Minibinder variants against a bacterial C_GCAxxG_C_C family protein

The surface covered by the binder was mostly helical, with glycines and alanines set among larger hydrophobic side chains, together with several charged residues and a few loops. It belonged to a bacterial C_GCAxxG_C_C family protein, and the sequence shown may be one domain of it. All structures and outcomes here were computed, and none was measured in an experiment.

Target sequence: MKVGSKEVFKAGSALAGGVARMGETCGALTGAIMGVCSLVGREKLEDREQYGKAMEEAQKVYNLFREEIGQTLCEKIHQTRYGKVYHLANPEEREAFHRDGGHSRTGCPEVCGVAARIAGEVILDLPKKAPKKKPGKTSARKPKRKTKTRR

Starting binder sequence: SLPELAEQAVAAGGLLVALAMAGNGDLEIADQVVDVMGRLNTESDEDREAVRALERLLHAPPDQLRRALREFVKAYRRAERASRRRRAQ

A model of the two together, with the target as the first chain:
């Protein structure tokens, strides 16, 4: 996946500000989920089992983030931390958010750090992959090897 | 600007951790994220240690990735606790 990291970074660009600065789901949360799913996401549309496993891990990230931050929507995070909603699509409100410390250590950078740490914890807790059993591999011809050594 | 870079780094943080674990991280982008986080997380020694742990994670060779990730998690937890203590005072 030689182009993947740059292309994935580009694809996530508009998650900032709660999905395109619209105050929806926090970009730190969606970025953390994308990060975990880059490891556990399905690679084929028909792989329902891997899709379910990826969804379980994504839900762990979501639940931990909600427990620690208290909210998952940017607008509500701002309301709980600053007592008001900032409409970040509006340049004047973006500037006010910055002046009020939204980009200081206790603002969005703190939320980002928490999300990244949660992603790391979920990744560390992933089950180690057992060797895959391919269809037919467990029935491989080992008895053939034994009979051949005599003859 | 730094505020605009901070918005993008927020979206990228968890993604970069996972990409480092997969060994597919773009080191140029990773270095930019580390630089931004270092500018934003300089209130304490714990903050600076956490940014160094992130840098070590993003540059870790494959056989060191899991250990680097554990150190990253520990360092960020310490920085979070220190920040909460300062805010409570």

The 89-residue binder met the target mainly through two helices. Helix 1 ran past target Phe9, Ala28, Gly31 and Leu39, while helix 4 followed the target from Glu110 to Leu124. Each trial edited the baseline, meaning the best design so far, and was compared with it. Edits always refer to the binder.

Trial 1. A11P+L19Q changed helix 1, where Ala11 grazed target Gly12, Leu15, Gly27 and Gly31, and Leu19 rested on target Ser5. The pair was predicted to be advantageous and entered the baseline. Pro11 settled against target Leu15 and Ala16, while Gln19 kept the Ser5 contact and hydrogen-bonded to target Ser38. A snugger fit from the proline ring, the new polar bond, or both could explain the gain.

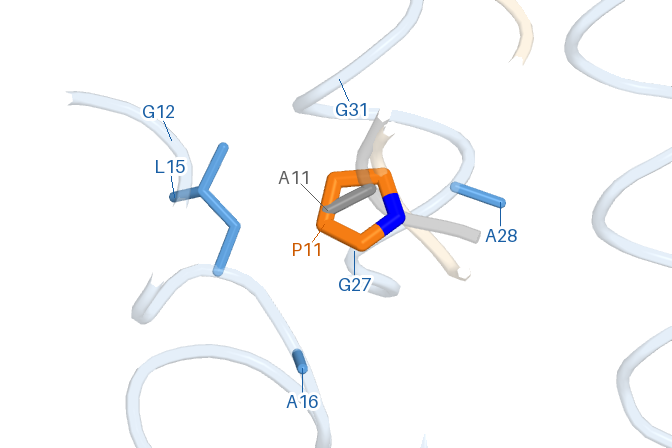
A11P beside target Leu15, Ala16, Gly27 and Gly31, with the old side chain in gray, the new one in orange and target residues in blue. In every panel, a dashed line is a polar contact in that particular model; some don't hold up in repeat predictions, and the text doesn't count them.

Trial 2. A18G removed a methyl group from helix 1, where Ala18 lay against target Gly35 and Leu39. This edit was predicted to be advantageous and was carried forward. Gly18 only skimmed the target, but binder Met21 now reached target Leu39, Pro11 met target Gly27, and binder Leu15 gained a backbone hydrogen bond with target Gly31, although some other contacts lapsed. Glycine usually costs helix stability, so a closer fit between the helices may have outweighed that cost.

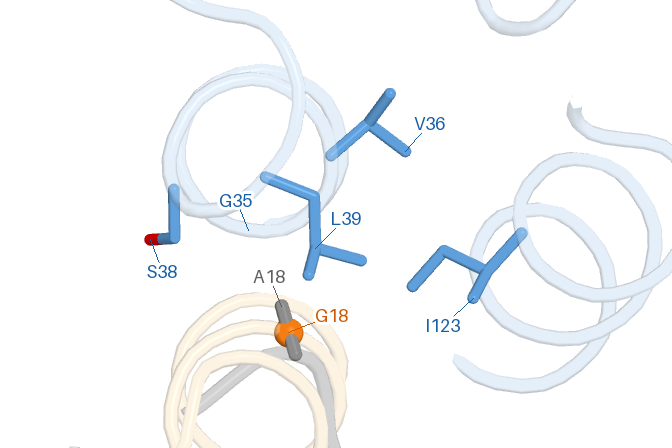
A18G with target Gly35, Ser38, Leu39 and Ile123.

Trial 3. N41Y+Y76Q replaced Asn41, a loop residue that touched and hydrogen-bonded to target Arg105, and Tyr76, which lay on target Gly113 and Arg117 from helix 4. Predicted to be advantageous, the combination became the baseline. Tyr41 leaned on target Arg105 and Pro109 and hydrogen-bonded to the Pro109 backbone, while Gln76 kept its predecessor's partners. Tyrosine's broad ring and hydroxyl plausibly suited that patch, but neither edit was tested alone.

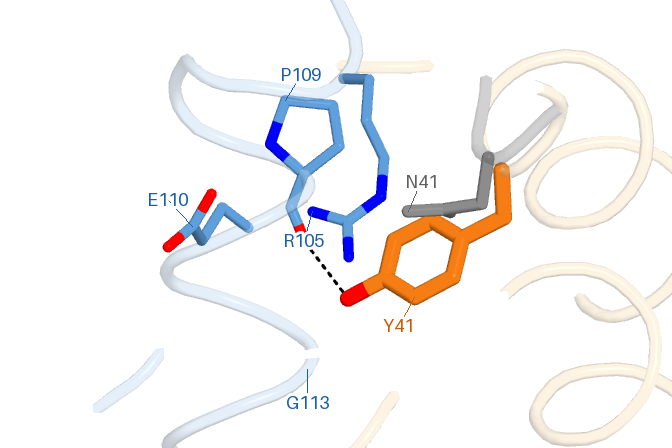
N41Y with target Arg105, Pro109, Glu110 and Gly113.

Trial 4. D26Q lengthened and neutralized a loop residue that touched target Lys6. It was predicted to be tolerated, with no real change, and the baseline stood. Gln26 contacted target Ser5 as well as Lys6. Apparently the negative charge was dispensable here, even beside a lysine.

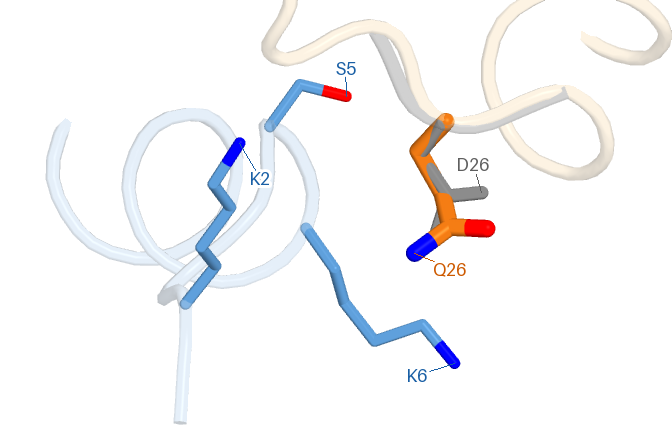
D26Q near target Lys2, Ser5 and Lys6.

Trial 5. L15V+Q76T shortened two side chains. Binder Leu15 in helix 1 nestled against target Val8, Gly31 and Met34, and Gln76 met target Gly113 and Arg117. The pair was predicted to be tolerated but was not kept. Val15 preserved the same contacts, including the hydrogen bond to Gly31, whereas Thr76 retained only Arg117. A bond between backbones needs no particular side chain, which may have helped position 15 accept a smaller hydrophobic residue.

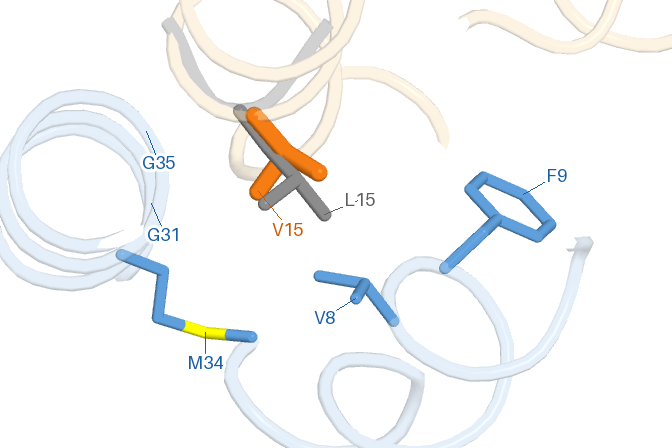
L15V with target Val8, Phe9, Gly31 and Met34.

Trial 6. V17F put an aromatic ring on helix 1, where Val17 lightly brushed target Ala116, Gly120 and Ile123. The edit was predicted to be damaging and was dropped. Phe17 pressed against those residues and target Ala119, but binder Leu15 lost its packing against target Gly31. The ring may have propped helix 1 out of its preferred position, so added contact did not mean a better fit.

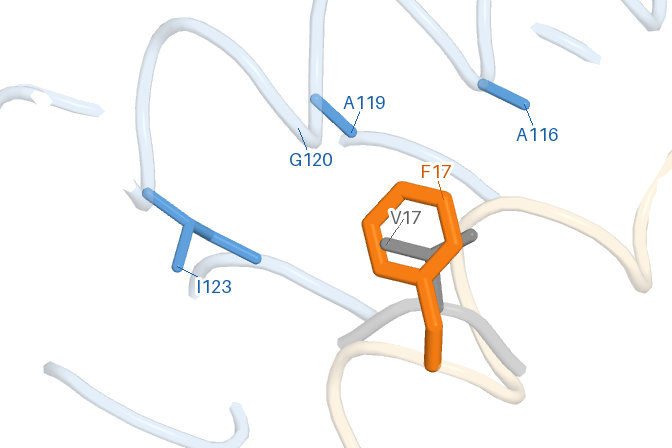
V17F facing target Ala116, Ala119, Gly120 and Ile123.

Trial 7. G13A+I29L altered Gly13 in helix 1, in marginal contact with target Cys112 and Ala116, and Ile29 in helix 2, which sat against target Lys6 and Phe9. Together they were predicted to be tolerated, leaving the baseline unchanged. Both new residues kept the old contacts. There seemed to be room for a methyl group at position 13 and for different branching at 29.

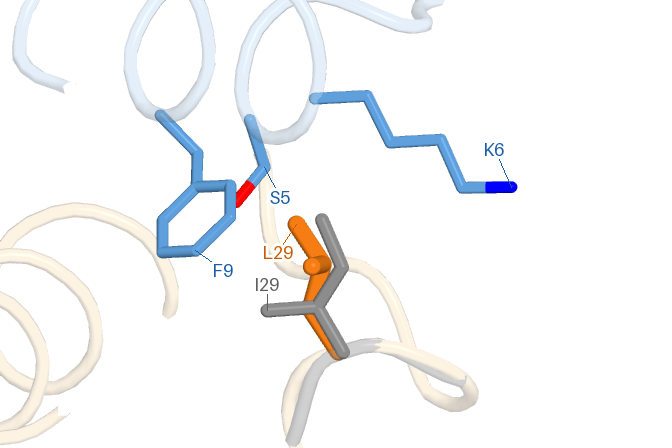
I29L with target Ser5, Lys6 and Phe9.

Trial 8. N24L replaced a loop asparagine whose backbone hydrogen-bonded to that of target Ser5. Leucine was predicted to be tolerated, without benefit, and was not adopted. The same bond persisted, presumably because it involved only main-chain atoms.

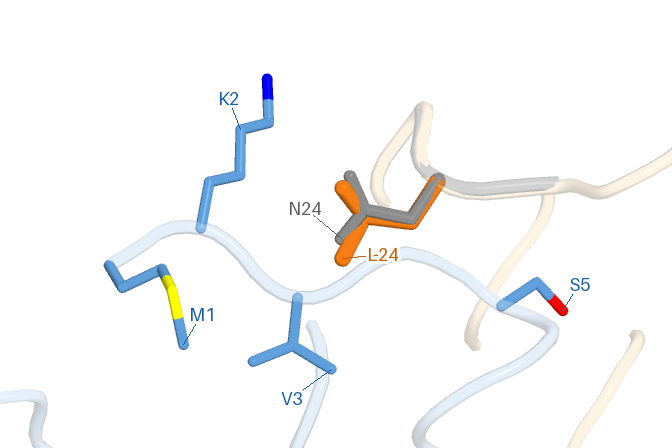
N24L beside target Met1, Lys2, Val3 and Ser5.

Trial 9. Q19K+I29L changed Gln19, which touched target Val8 and hydrogen-bonded to target Ser38, along with Ile29 against target Lys6 and Phe9. The variant was predicted to be tolerated, and the baseline stayed. Leu29 kept its partners, while Lys19 bonded instead to the backbone of target Ser5. Binder Asp26 also gained a hydrogen bond to Ser5 as binder Asn24 lost its own. This polar region seemed able to trade one arrangement for another.

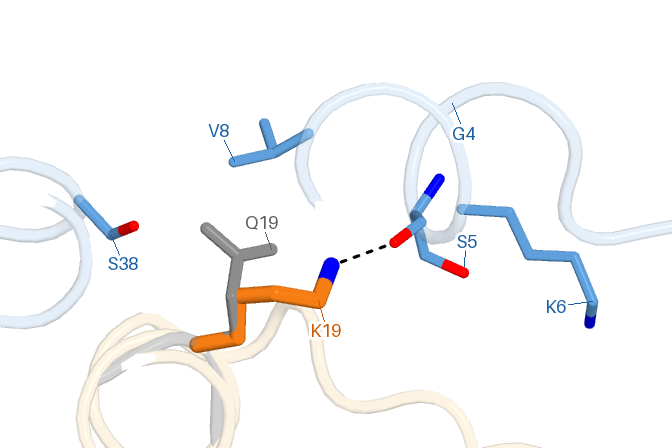
Q19K with target Ser5, Lys6, Val8 and Ser38.

Trial 10. V10D+M21G replaced two hydrophobic residues of helix 1: Val10, against target Ala28 and Cys108, and Met21, against target Leu39 and Ile123. This pair was predicted to be damaging and was discarded. Asp10 and Gly21 made only glancing contact. Placing a carboxylate in a largely nonpolar site is costly, as is removing a packed methionine, so either or both could have been responsible.

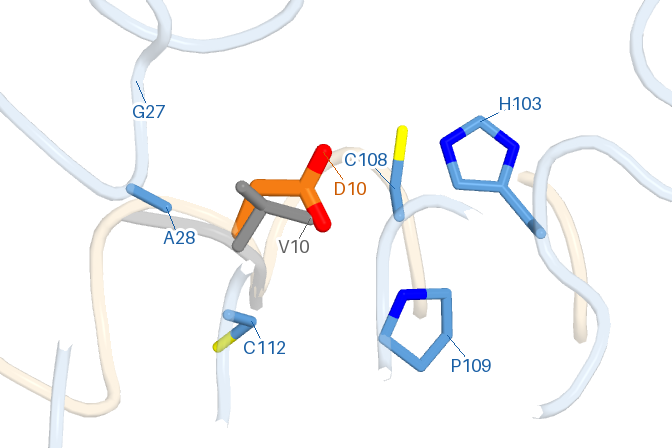
V10D among target Ala28, His103, Cys108, Pro109 and Cys112.

Trial 11. L15F+V73I enlarged binder Leu15, on target Val8, Gly31 and Met34, and Val73 of helix 4, on target Arg117, Gly120 and Glu121. The larger residues were predicted to be tolerated but did not displace the baseline. Both held their contacts, with Phe15 adding target Phe9 and Ile73 adding target Leu124. Losses nearby, including binder Gln19 from Val8 and binder Arg66's packing against Leu124, may have offset those gains.

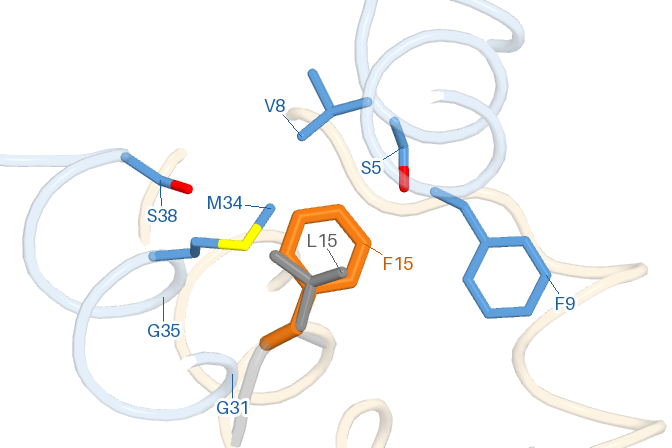
L15F with target Val8, Phe9, Gly31 and Met34.

Trial 12. V17G+M21G stripped the side chains from Val17, loosely adjacent to target Ala116, Gly120 and Ile123, and Met21, which covered target Leu39 and Ile123. The result was predicted to be severely damaging and was rejected. Neither glycine held a lasting contact, and binder Leu15 and Gln19 lost some packing. Glycines a turn apart probably left a hollow and loosened helix 1, though their separate effects were not resolved.

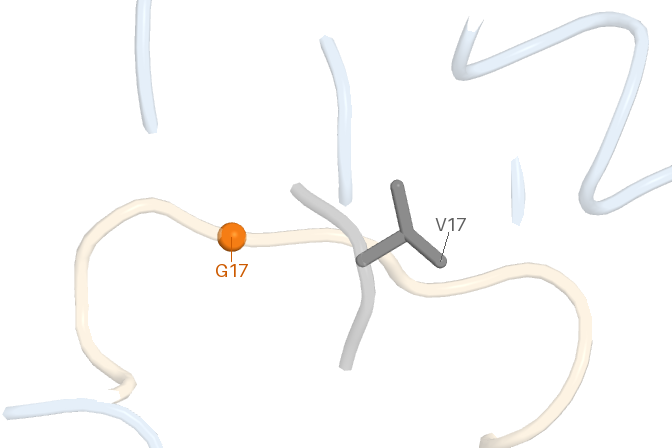
V17G, with the old binder laid onto the new pose and no target residue near enough to draw.

Trial 13. G18F+N24L changed Gly18, which skimmed target Gly35, Ser38, Leu39 and Ile123, and Asn24, backbone-bonded to target Ser5. Predicted to be severely damaging, the pair was set aside. Phe18 contacted target Val8, Gly35, Ser38 and Leu39, but the backbone bonds from binder Leu15 to target Gly31 and from position 24 to Ser5 disappeared. Since N24L alone had been tolerated, the likelier cause was the ring wedging the helices apart.

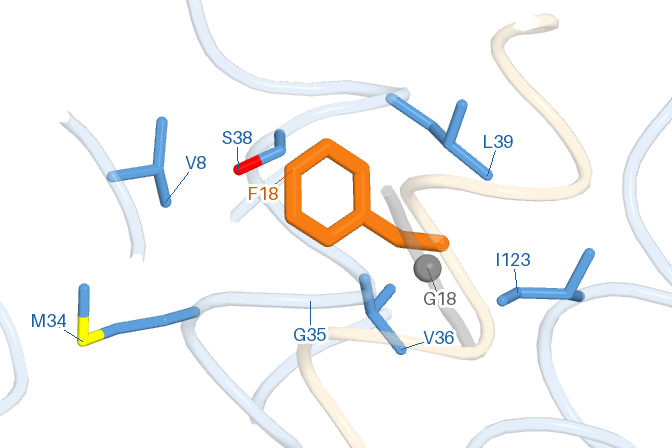
G18F with target Val8, Gly35, Ser38 and Leu39.

Trial 14. R87Y replaced an arginine near the end of helix 4 that touched target Thr106 and formed a salt bridge with target Glu110. The swap was predicted to be tolerated, and the baseline kept arginine. Tyr87 retained only the Thr106 contact, suggesting that this salt bridge was not essential.

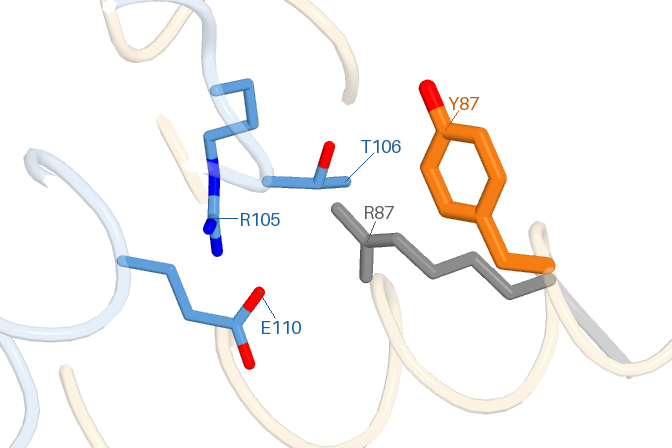
R87Y near target Arg105, Thr106 and Glu110.

Trial 15. V10I+S83H altered Val10, on target Ala28 and Cys108, and Ser83 of helix 4, hydrogen-bonded to target Glu110. These edits were predicted to be tolerated and were not carried forward. Ile10 additionally reached target Pro109 and Cys112, while binder Met37 lost Cys112. His83 gave up the hydrogen bond and lay against target Arg105, Thr106 and Glu110. Contacts appeared to have been redistributed with little net effect.

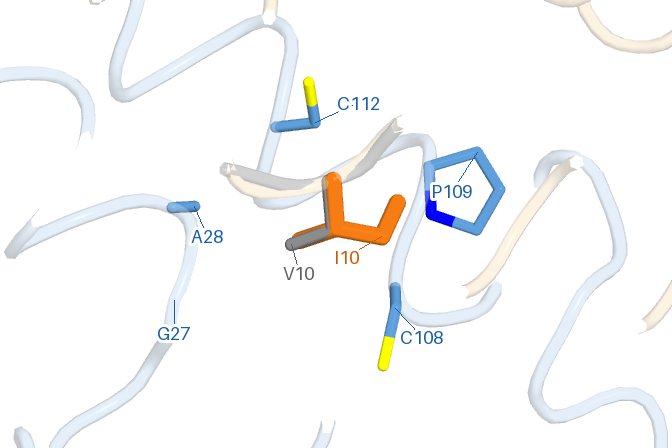
V10I with target Ala28, Cys108, Pro109 and Cys112.

Trial 16. G18W+Q19L replaced Gly18, facing target Gly35 and its neighbours, and Gln19, which met target Val8 and Ser38. The combination was predicted to be damaging, so the baseline remained. Trp18 merely grazed target Phe9, Leu19 grazed target Ile123, and binder Leu15 lost its hold on target Val8 and Gly31. The changed partners suggested that helix 1 had shifted to accommodate tryptophan, although losing the Ser38 bond may also have mattered. The contacts did not explain why this fared less badly than the Phe18 variant.

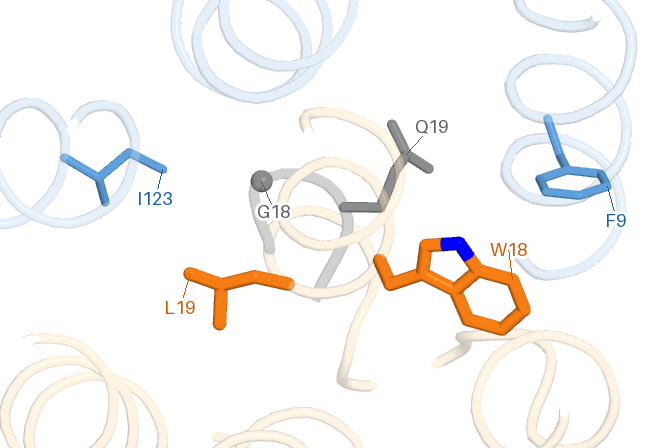
G18W+Q19L with target Phe9 and Ile123, the old binder laid onto the new pose.

The best design overall came from trial 3 and carried A11P+A18G+L19Q+N41Y+Y76Q. It was predicted to be far better than the start, and its interface was modelled with confidence.

Final binder sequence: SLPELAEQAVPAGGLLVGQAMAGNGDLEIADQVVDVMGRLYTESDEDREAVRALERLLHAPPDQLRRALREFVKAQRRAERASRRRRAQ

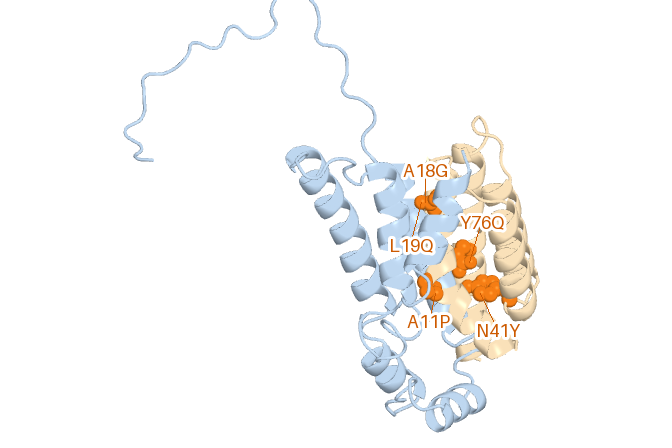
The whole final complex, with the target in pale blue, the binder in pale orange and side chains that differ from the start as orange spheres.

The predictions favored a binder whose helix 1 lay close against target Gly31 and Gly35. Glycine was preferred at binder position 18 and a modest valine at 17, supported by hydrophobic residues at 10 and 21. Position 15 accepted valine, leucine or phenylalanine, with its backbone bond to target Gly31 intact. Pro11 with Gln19, and Tyr41 with Gln76, were favored as pairs, each adding packing and a new hydrogen bond.

Binder helix 4 supplied the other main contact strip. Leu69, Phe72 and Val73 gave nonpolar cover between target Ala116 and Leu124, while Arg77 and Glu80 paired with target Glu121 and Arg117, though of these only position 73 was varied. Binder positions 24, 26, 29, 83 and 87 accepted the edits tried without gain. The predictions favored avoiding aromatic bulk at 17 or 18, and avoiding the loss of Met21 together with either a charge at 10 or a glycine at 17.